The starting design is a nanobody that lays its CDR3 loop along a strand of its target, a UspA domain-containing protein from sea anemones (Actiniaria). All structures and binding outcomes here are computed predictions, not measurements.

Target: MASEEPKKVRRILLPIDSSKHSEDAFEWYVNNMHHEEDELILVHVLDSAAIQTRVSSHGLVDDEFKNEMNKGLKEVKALEEKYKTKAETASLKAKIEVRGGKPGETICQCSKDEHCDLILMGSRGLGSIRRTILGSVSDYVLHHAHVPTIIIPKK

Starting nanobody: QVQLVESGGGVVQPGRSLRLSCAASGSISNIRKMGWYRQAPGKQRELVASIFIPDGVTNYADSVKGRFTISRDNSKNTMYLQMNSLKPEDTAVYYCYANPLEPISPRVWIAEEYWGQGTQVTVSS

Modelled complex:
Amino acid sequence: MASEEPKKVRRILLPIDSSKHSEDAFEWYVNNMHHEEDELILVHVLDSAAIQTRVSSHGLVDDEFKNEMNKGLKEVKALEEKYKTKAETASLKAKIEVRGGKPGETICQCSKDEHCDLILMGSRGLGSIRRTILGSVSDYVLHHAHVPTIIIPKK
Amino acid sequence: QVQLVESGGGVVQPGRSLRLSCAASGSISNIRKMGWYRQAPGKQRELVASIFIPDGVTNYADSVKGRFTISRDNSKNTMYLQMNSLKPEDTAVYYCYANPLEPISPRVWIAEEYWGQGTQVTVSS
């Protein structure tokens, strides 16, 4: 594959969750970076460590555990619909990926799997005063991703 | 750090023209979007015009479309707003805005947002 003919498609990974940071990063992309040839990968990570701990603590599944799992599934579906609507409203080429695992590791792996050119993610509470303080997921991605990463500070 | 300095404001009669300049300096290597906002007394700050640096696509508020033109020079350090057919309702402080990506390591950037101090435009008889 010495000569590939690129379609000038940038593949951009944007982690999402229900937080304002996720929304701010998405809006920043739409307003300040979007190009019509872009393909946006919206990844949501289900932290499987929390689920595995609960199963281990309770043994087999009981009604309380089933209720919590159903609530979590509803929350994921609501998140997917929210971002599907946001992407459609902004006329974006986007797909939503839901993956299980540790968030930072999973984001980095998703970027490799999807052949992303760029990771775009929010940070928490960092304004101009405390630029060196990142959330743990952002800090992990900063140090482990093999593609360029843009951090969107909360305003 | 990015510094934005507006110039070109002043007092003019209705129907006349002004050209605003916004000079950007500092860590400017990766500005994605620049633009102009304005704020009239007692009103909220509003977008006037913007330019997306990678492809040059411009956007204008309906109230100025056809009268104002945003542009930048080939050096990409200075942005202009040509304001023709000025009206009293264009009276405002005009602010330059830029969103650079500032590097913090070889593969990591922080998205920043900078504003100038503003330049006064007054359109009156």

Numbering runs sequentially along each chain, not by an antibody scheme. Binder R107, W109 and A111 pair backbone to backbone with target T149 and I151. Nearby, CDR1, CDR2 and the start of CDR3 meet the target helix carrying W28 and N32.

## Mutant 1

Problem: The edits are R to H at position 107, V to H at 108 and A to V at 111. The old side chains touch target H146, L142, and W28 and I152, respectively. Would this be a step backward?

Solution: Yes, predicted binding worsens sharply. No reliable pose emerges. Changing three residues along the paired strand may disrupt its fit, though none can be blamed alone.

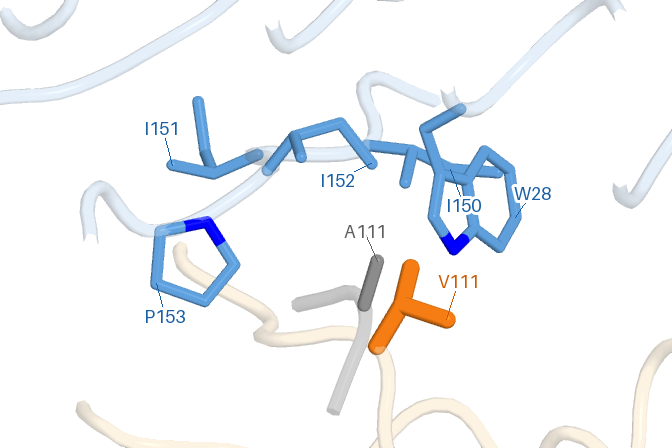
A to V at position 111 near target W28 and I152, with the old side chain gray, the new one orange and target residues blue. In every panel, a dashed line is a polar contact in that particular model; some don't hold up in repeat predictions, and the text doesn't count them.

## Mutant 2

Problem: Binder L101 rests against target W28 and I150. With L to V at position 101, how would the design fare?

Solution: Likely far worse than the starting design. Its placement becomes uncertain. Valine is also hydrophobic but shorter, so it probably cannot reach this patch.

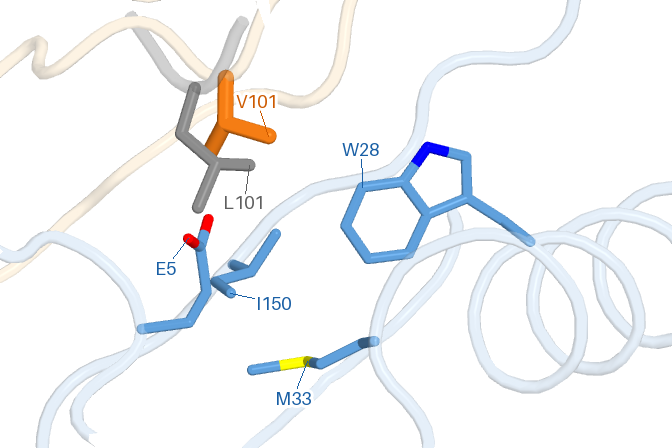
L to V at position 101, with target W28, M33 and I150.

## Mutant 3

Problem: Take K to F at position 33, D to G at 55 and R to Y at 107. The lysine and arginine hydrogen-bond to the backbone of target N31 and H146, while the aspartate grazes target H35. Keep or toss?

Solution: Toss; predicted binding falls steeply. The complex has no dependable arrangement. Replacing two flexible hydrogen-bond donors with rigid rings is a plausible cause.

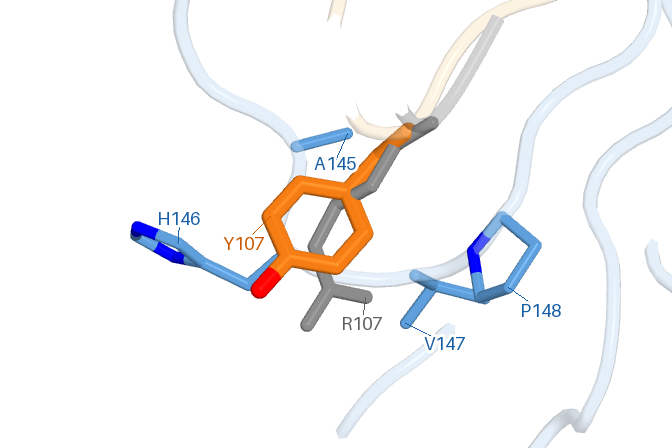
R to Y at position 107, with target A145 to P148.

## Mutant 4

Problem: Binder E113 forms a salt bridge with target K155. What is the effect of E to Y at position 113?

Solution: Unfavourable: predicted binding suffers. No clear pose is found. Tyrosine lacks the negative charge that presumably suits the neighbouring lysine.

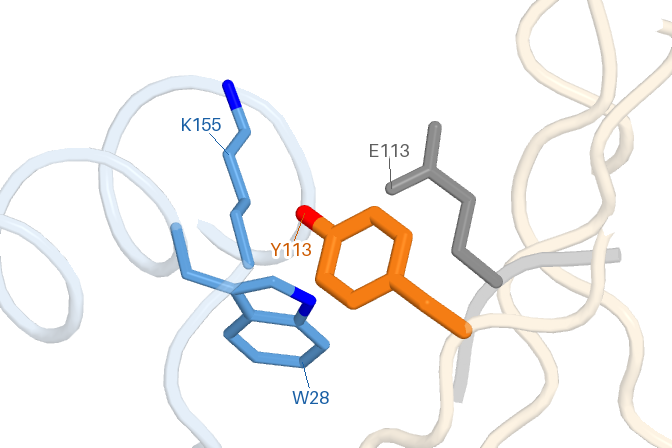
E to Y at position 113, with target W28 and K155.

## Mutant 5

Problem: Binder F52, in CDR2, lies against target N32 and M33. Does F to K at position 52 make a stronger binder?

Solution: Yes, it is predicted to be stronger and becomes the best design so far. The pose shifts, K52 only brushes target V30, N31 and H34, and binder N99 loses its hydrogen bond to target N32. These contacts do not explain the gain.

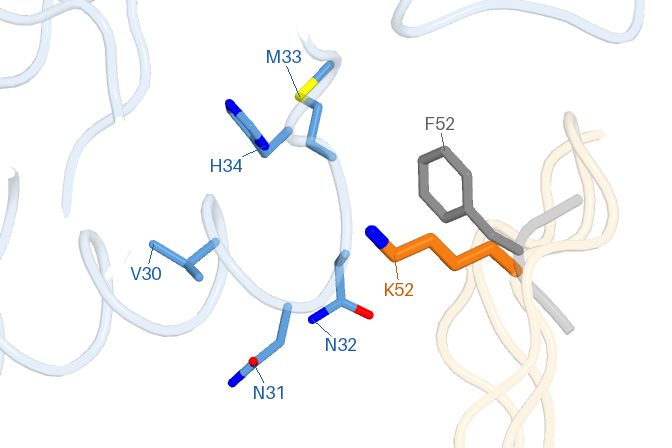
F to K at position 52, with target V30 to H34.

## Mutant 6

Problem: The edits are S to Y at position 29, E to D at 102 and Y to N at 114. None of the old residues touches the target consistently. Would this set the binder back?

Solution: Yes, expected binding drops heavily. No convincing pose remains. Lost direct contacts cannot explain this, but these residues may help shape the loops.

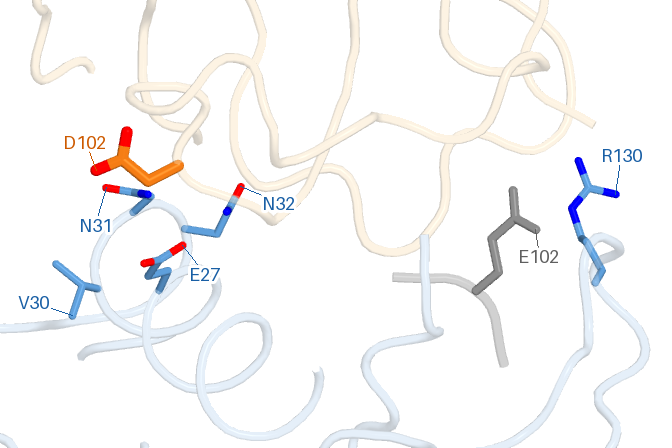
E to D at position 102, overlaid on the earlier pose, with target E27, N31 and R130.

## Mutant 7

Problem: Binder A111 sits against target W28 and I152. How would A to L at position 111 fare?

Solution: Likely worse than the best design so far. Leucine keeps those contacts and the backbone pairing, but the pose shifts. Despite new contacts elsewhere, binder K33 loses its bond to target N31. The larger side chain may push the binder out of position.

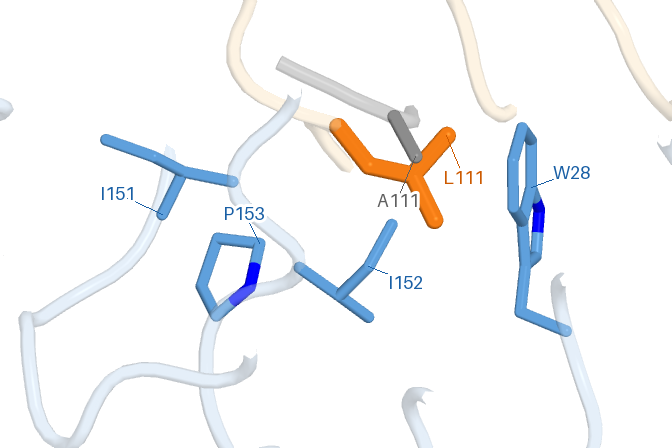
A to L at position 111, with target W28 and I151 to P153.

## Mutant 8

Problem: Consider R to D at position 32, R to Q at 107 and Y to S at 114. R32 skims target N32, R107 bonds to the backbone of target A145 and H146, and Y114 has no lasting contact. Keep or toss?

Solution: Toss; modelled binding is much weaker. D32 makes only light contact and S114 nothing steady. Q107 keeps the strand pairing but loses arginine's other contacts, which may contribute, even though binder K52 and N99 gain hydrogen bonds.

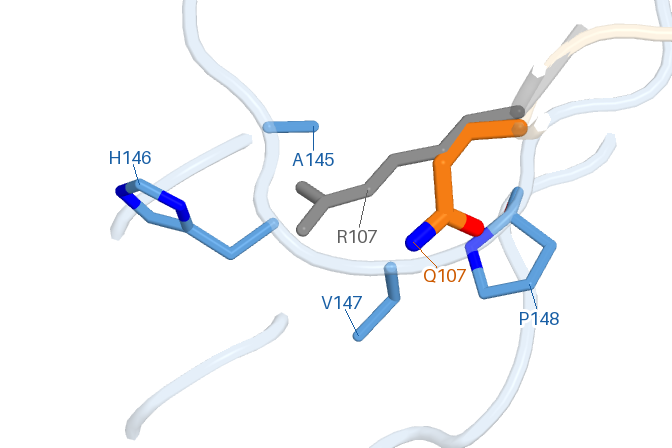
R to Q at position 107, with target A145 to P148.

## Mutant 9

Problem: The edits are N to K at position 99, R to F at 107 and A to Y at 111. The old side chains meet target N32 (lightly), A145 and H146, and W28 and I152. How does binding respond?

Solution: Very unfavourably, by prediction. The binder finds no settled position. Crowding at 111 and lost hydrogen bonds at 107 are both possible causes.

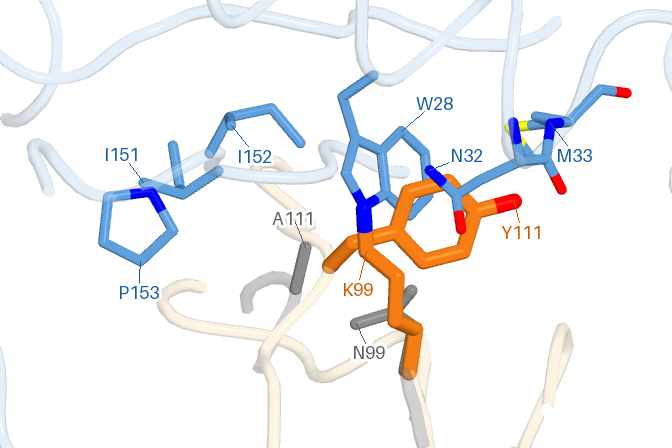
A to Y at position 111 and N to K at 99, overlaid on the earlier pose, with target W28, N32 and I152.

## Mutant 10

Problem: Try R to I at position 32, D to Y at 55 and G to S at 56. R32 grazes target N32, and the others make no steady contact. Is this a stronger binder?

Solution: Yes, predicted binding improves, and all three edits carry forward. In a shifted pose, I32 meets target W28, while Y55 lies against target P6, K7 and H35 and bonds to the K8 backbone. S56 stays unengaged. Binder K33 and K52 gain hydrogen bonds to target N32 and H34. The broader interface probably helps, though the credit cannot be divided.

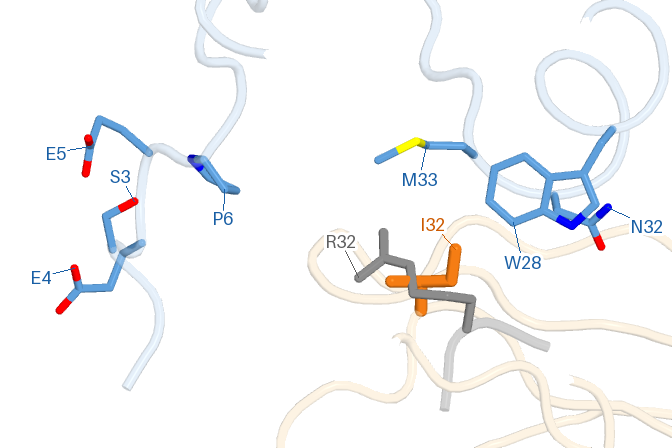
R to I at position 32, with target W28, N32 and M33.

## Mutant 11

Problem: The edits are K to S at position 52, L to T at 101 and R to L at 107. K52 and R107 bond to the backbone of target H34 and A145, and L101 covers target W28 and I150. Is this a step backward?

Solution: Yes, a large one in the prediction. No trustworthy pose results. All three side chains shorten, probably weakening several anchors at once.

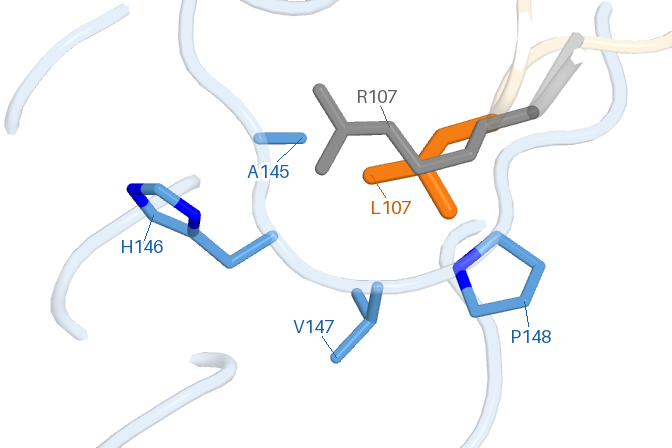
R to L at position 107, with target A145 to P148.

## Mutant 12

Problem: Take I to Y at position 32, N to R at 99 and I to L at 104. I32 rests on target W28, while N99 and I104 brush target N32 and R130. How would this fare?

Solution: Likely far worse than the best design so far. Y32 and R99 hydrogen-bond to target W28 and N32, but binder K33 loses its bond to N32 and L104 has no steady contact. The larger residues may crowd the helix, so new bonds need not mean a better fit.

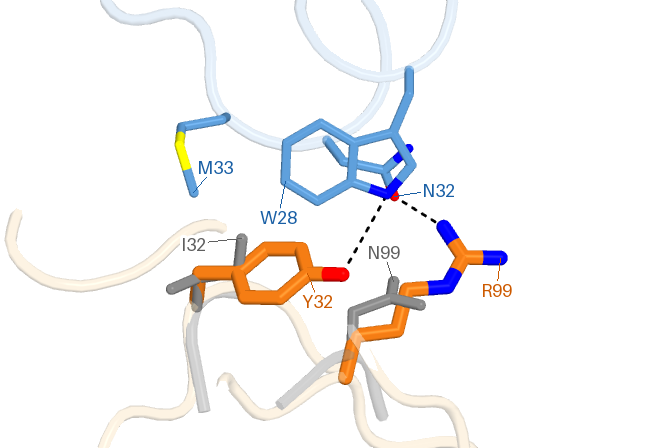
I to Y at position 32 and N to R at 99, with target W28, N32 and M33.

## Mutant 13

Problem: Binder R107 reaches the backbone of target A145. R to L at position 107, this time alone: keep or toss?

Solution: Toss; computed binding worsens. Leucine keeps the strand pairing and nestles against target H146, V147 and P148, but its side chain cannot hydrogen-bond. Binder Y55 also loses its bond to target K8. Hydrophobic contact seems a poor substitute for arginine's polar tip.

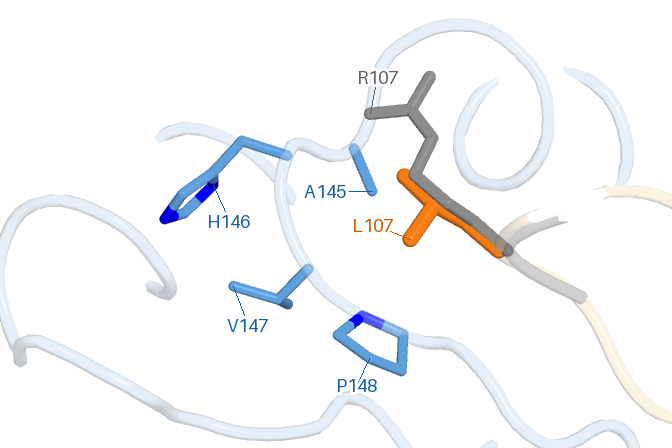
R to L at position 107, with target A145 to P148.

## Mutant 14

Problem: Binder K33 hydrogen-bonds to target N32 and the N31 backbone. What does K to S at position 33 do?

Solution: It is neutral: predicted binding is about the same, and K33 stays. Serine loses the N31 bond but keeps the one to N32. Added packing by binder K52 and N99 may compensate.

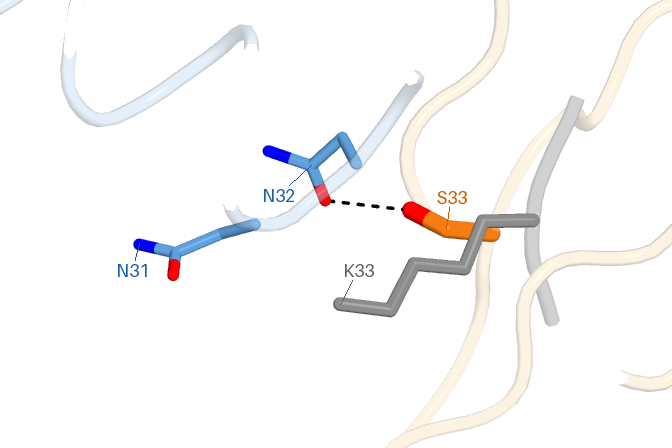
K to S at position 33, with target N31 and N32.

## Mutant 15

Problem: Binder W109 leans on target P148 and pairs with T149 and I151. Is W to F at position 109 a stronger binder?

Solution: Yes, it is modelled as stronger, and the edit is kept. Phenylalanine preserves the backbone pairing but gives up the P148 contact. The smaller ring may sit more comfortably, though the contacts offer no clear explanation.

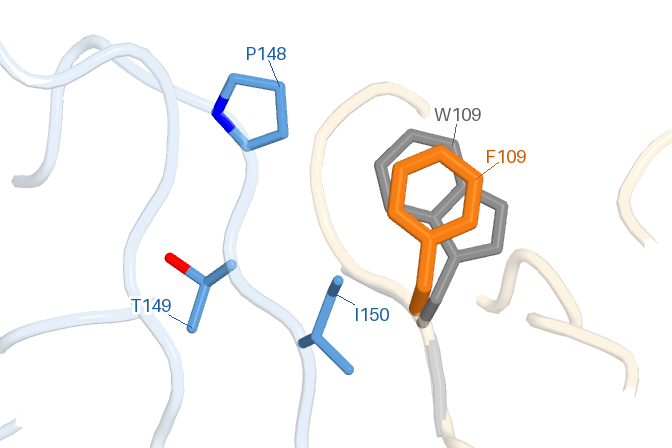
W to F at position 109, with target P148, T149 and I150.

## Mutant 16

Problem: The edits are P to R at position 54, P to A at 100 and E to D at 113. P54 grazes target E4 and H35, while P100 and, by now, E113 lack steady contacts. Would this be a step backward?

Solution: No, a predicted step forward, and all three are kept. D113 forms a salt bridge with target K155, and R54 lies against target R10 despite their like charges. A100 stays unengaged, but binder N99 now packs against target W28 and N32. The salt bridge or a more flexible backbone could be responsible, since no edit is isolated.

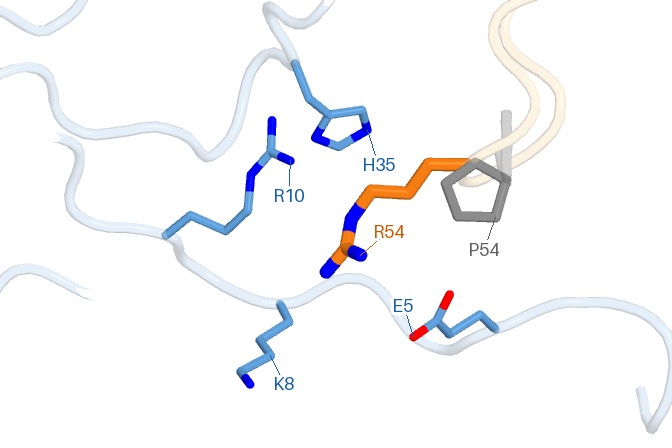
P to R at position 54, with target E5, K8, R10 and H35.

## What the target wants

The best design is mutant 16, which also inherits the edits of mutants 5, 10 and 15. It has a confidently modelled interface and is predicted to bind far better than the start.

Final nanobody: QVQLVESGGGVVQPGRSLRLSCAASGSISNIIKMGWYRQAPGKQRELVASIKIRYSVTNYADSVKGRFTISRDNSKNTMYLQMNSLKPEDTAVYYCYANALEPISPRVFIAEDYWGQGTQVTVSS

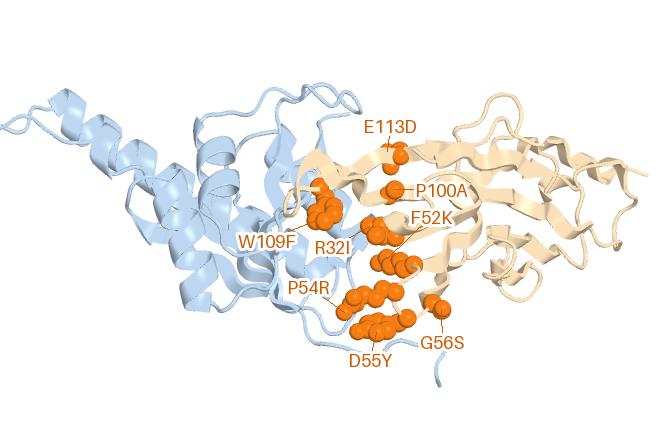
The whole final complex, with the target pale blue, the binder pale orange and side chains that differ from the start as orange spheres.

The predictions favour a CDR3 strand paired with target T149 and I151. Along it, they prefer arginine at binder position 107 for the target A145 and H146 backbone, phenylalanine over tryptophan at 109, and a small alanine at 111. Leucine at 101 covers target W28 and I150, and an acidic residue at 113 suits target K155.

Around the target helix, they favour lysine over phenylalanine at binder position 52 and accept lysine or serine at 33 to bond with target N32. Binder I32 against target W28 and Y55 near target K7 and H35 look useful, though they are supported only as part of a group.

The predictions argue against shortening 101, enlarging 111, and replacing the arginine at 107 or the acid at 113. They also discourage treating noncontacting loop residues as free to change, or judging an edit by added contacts alone.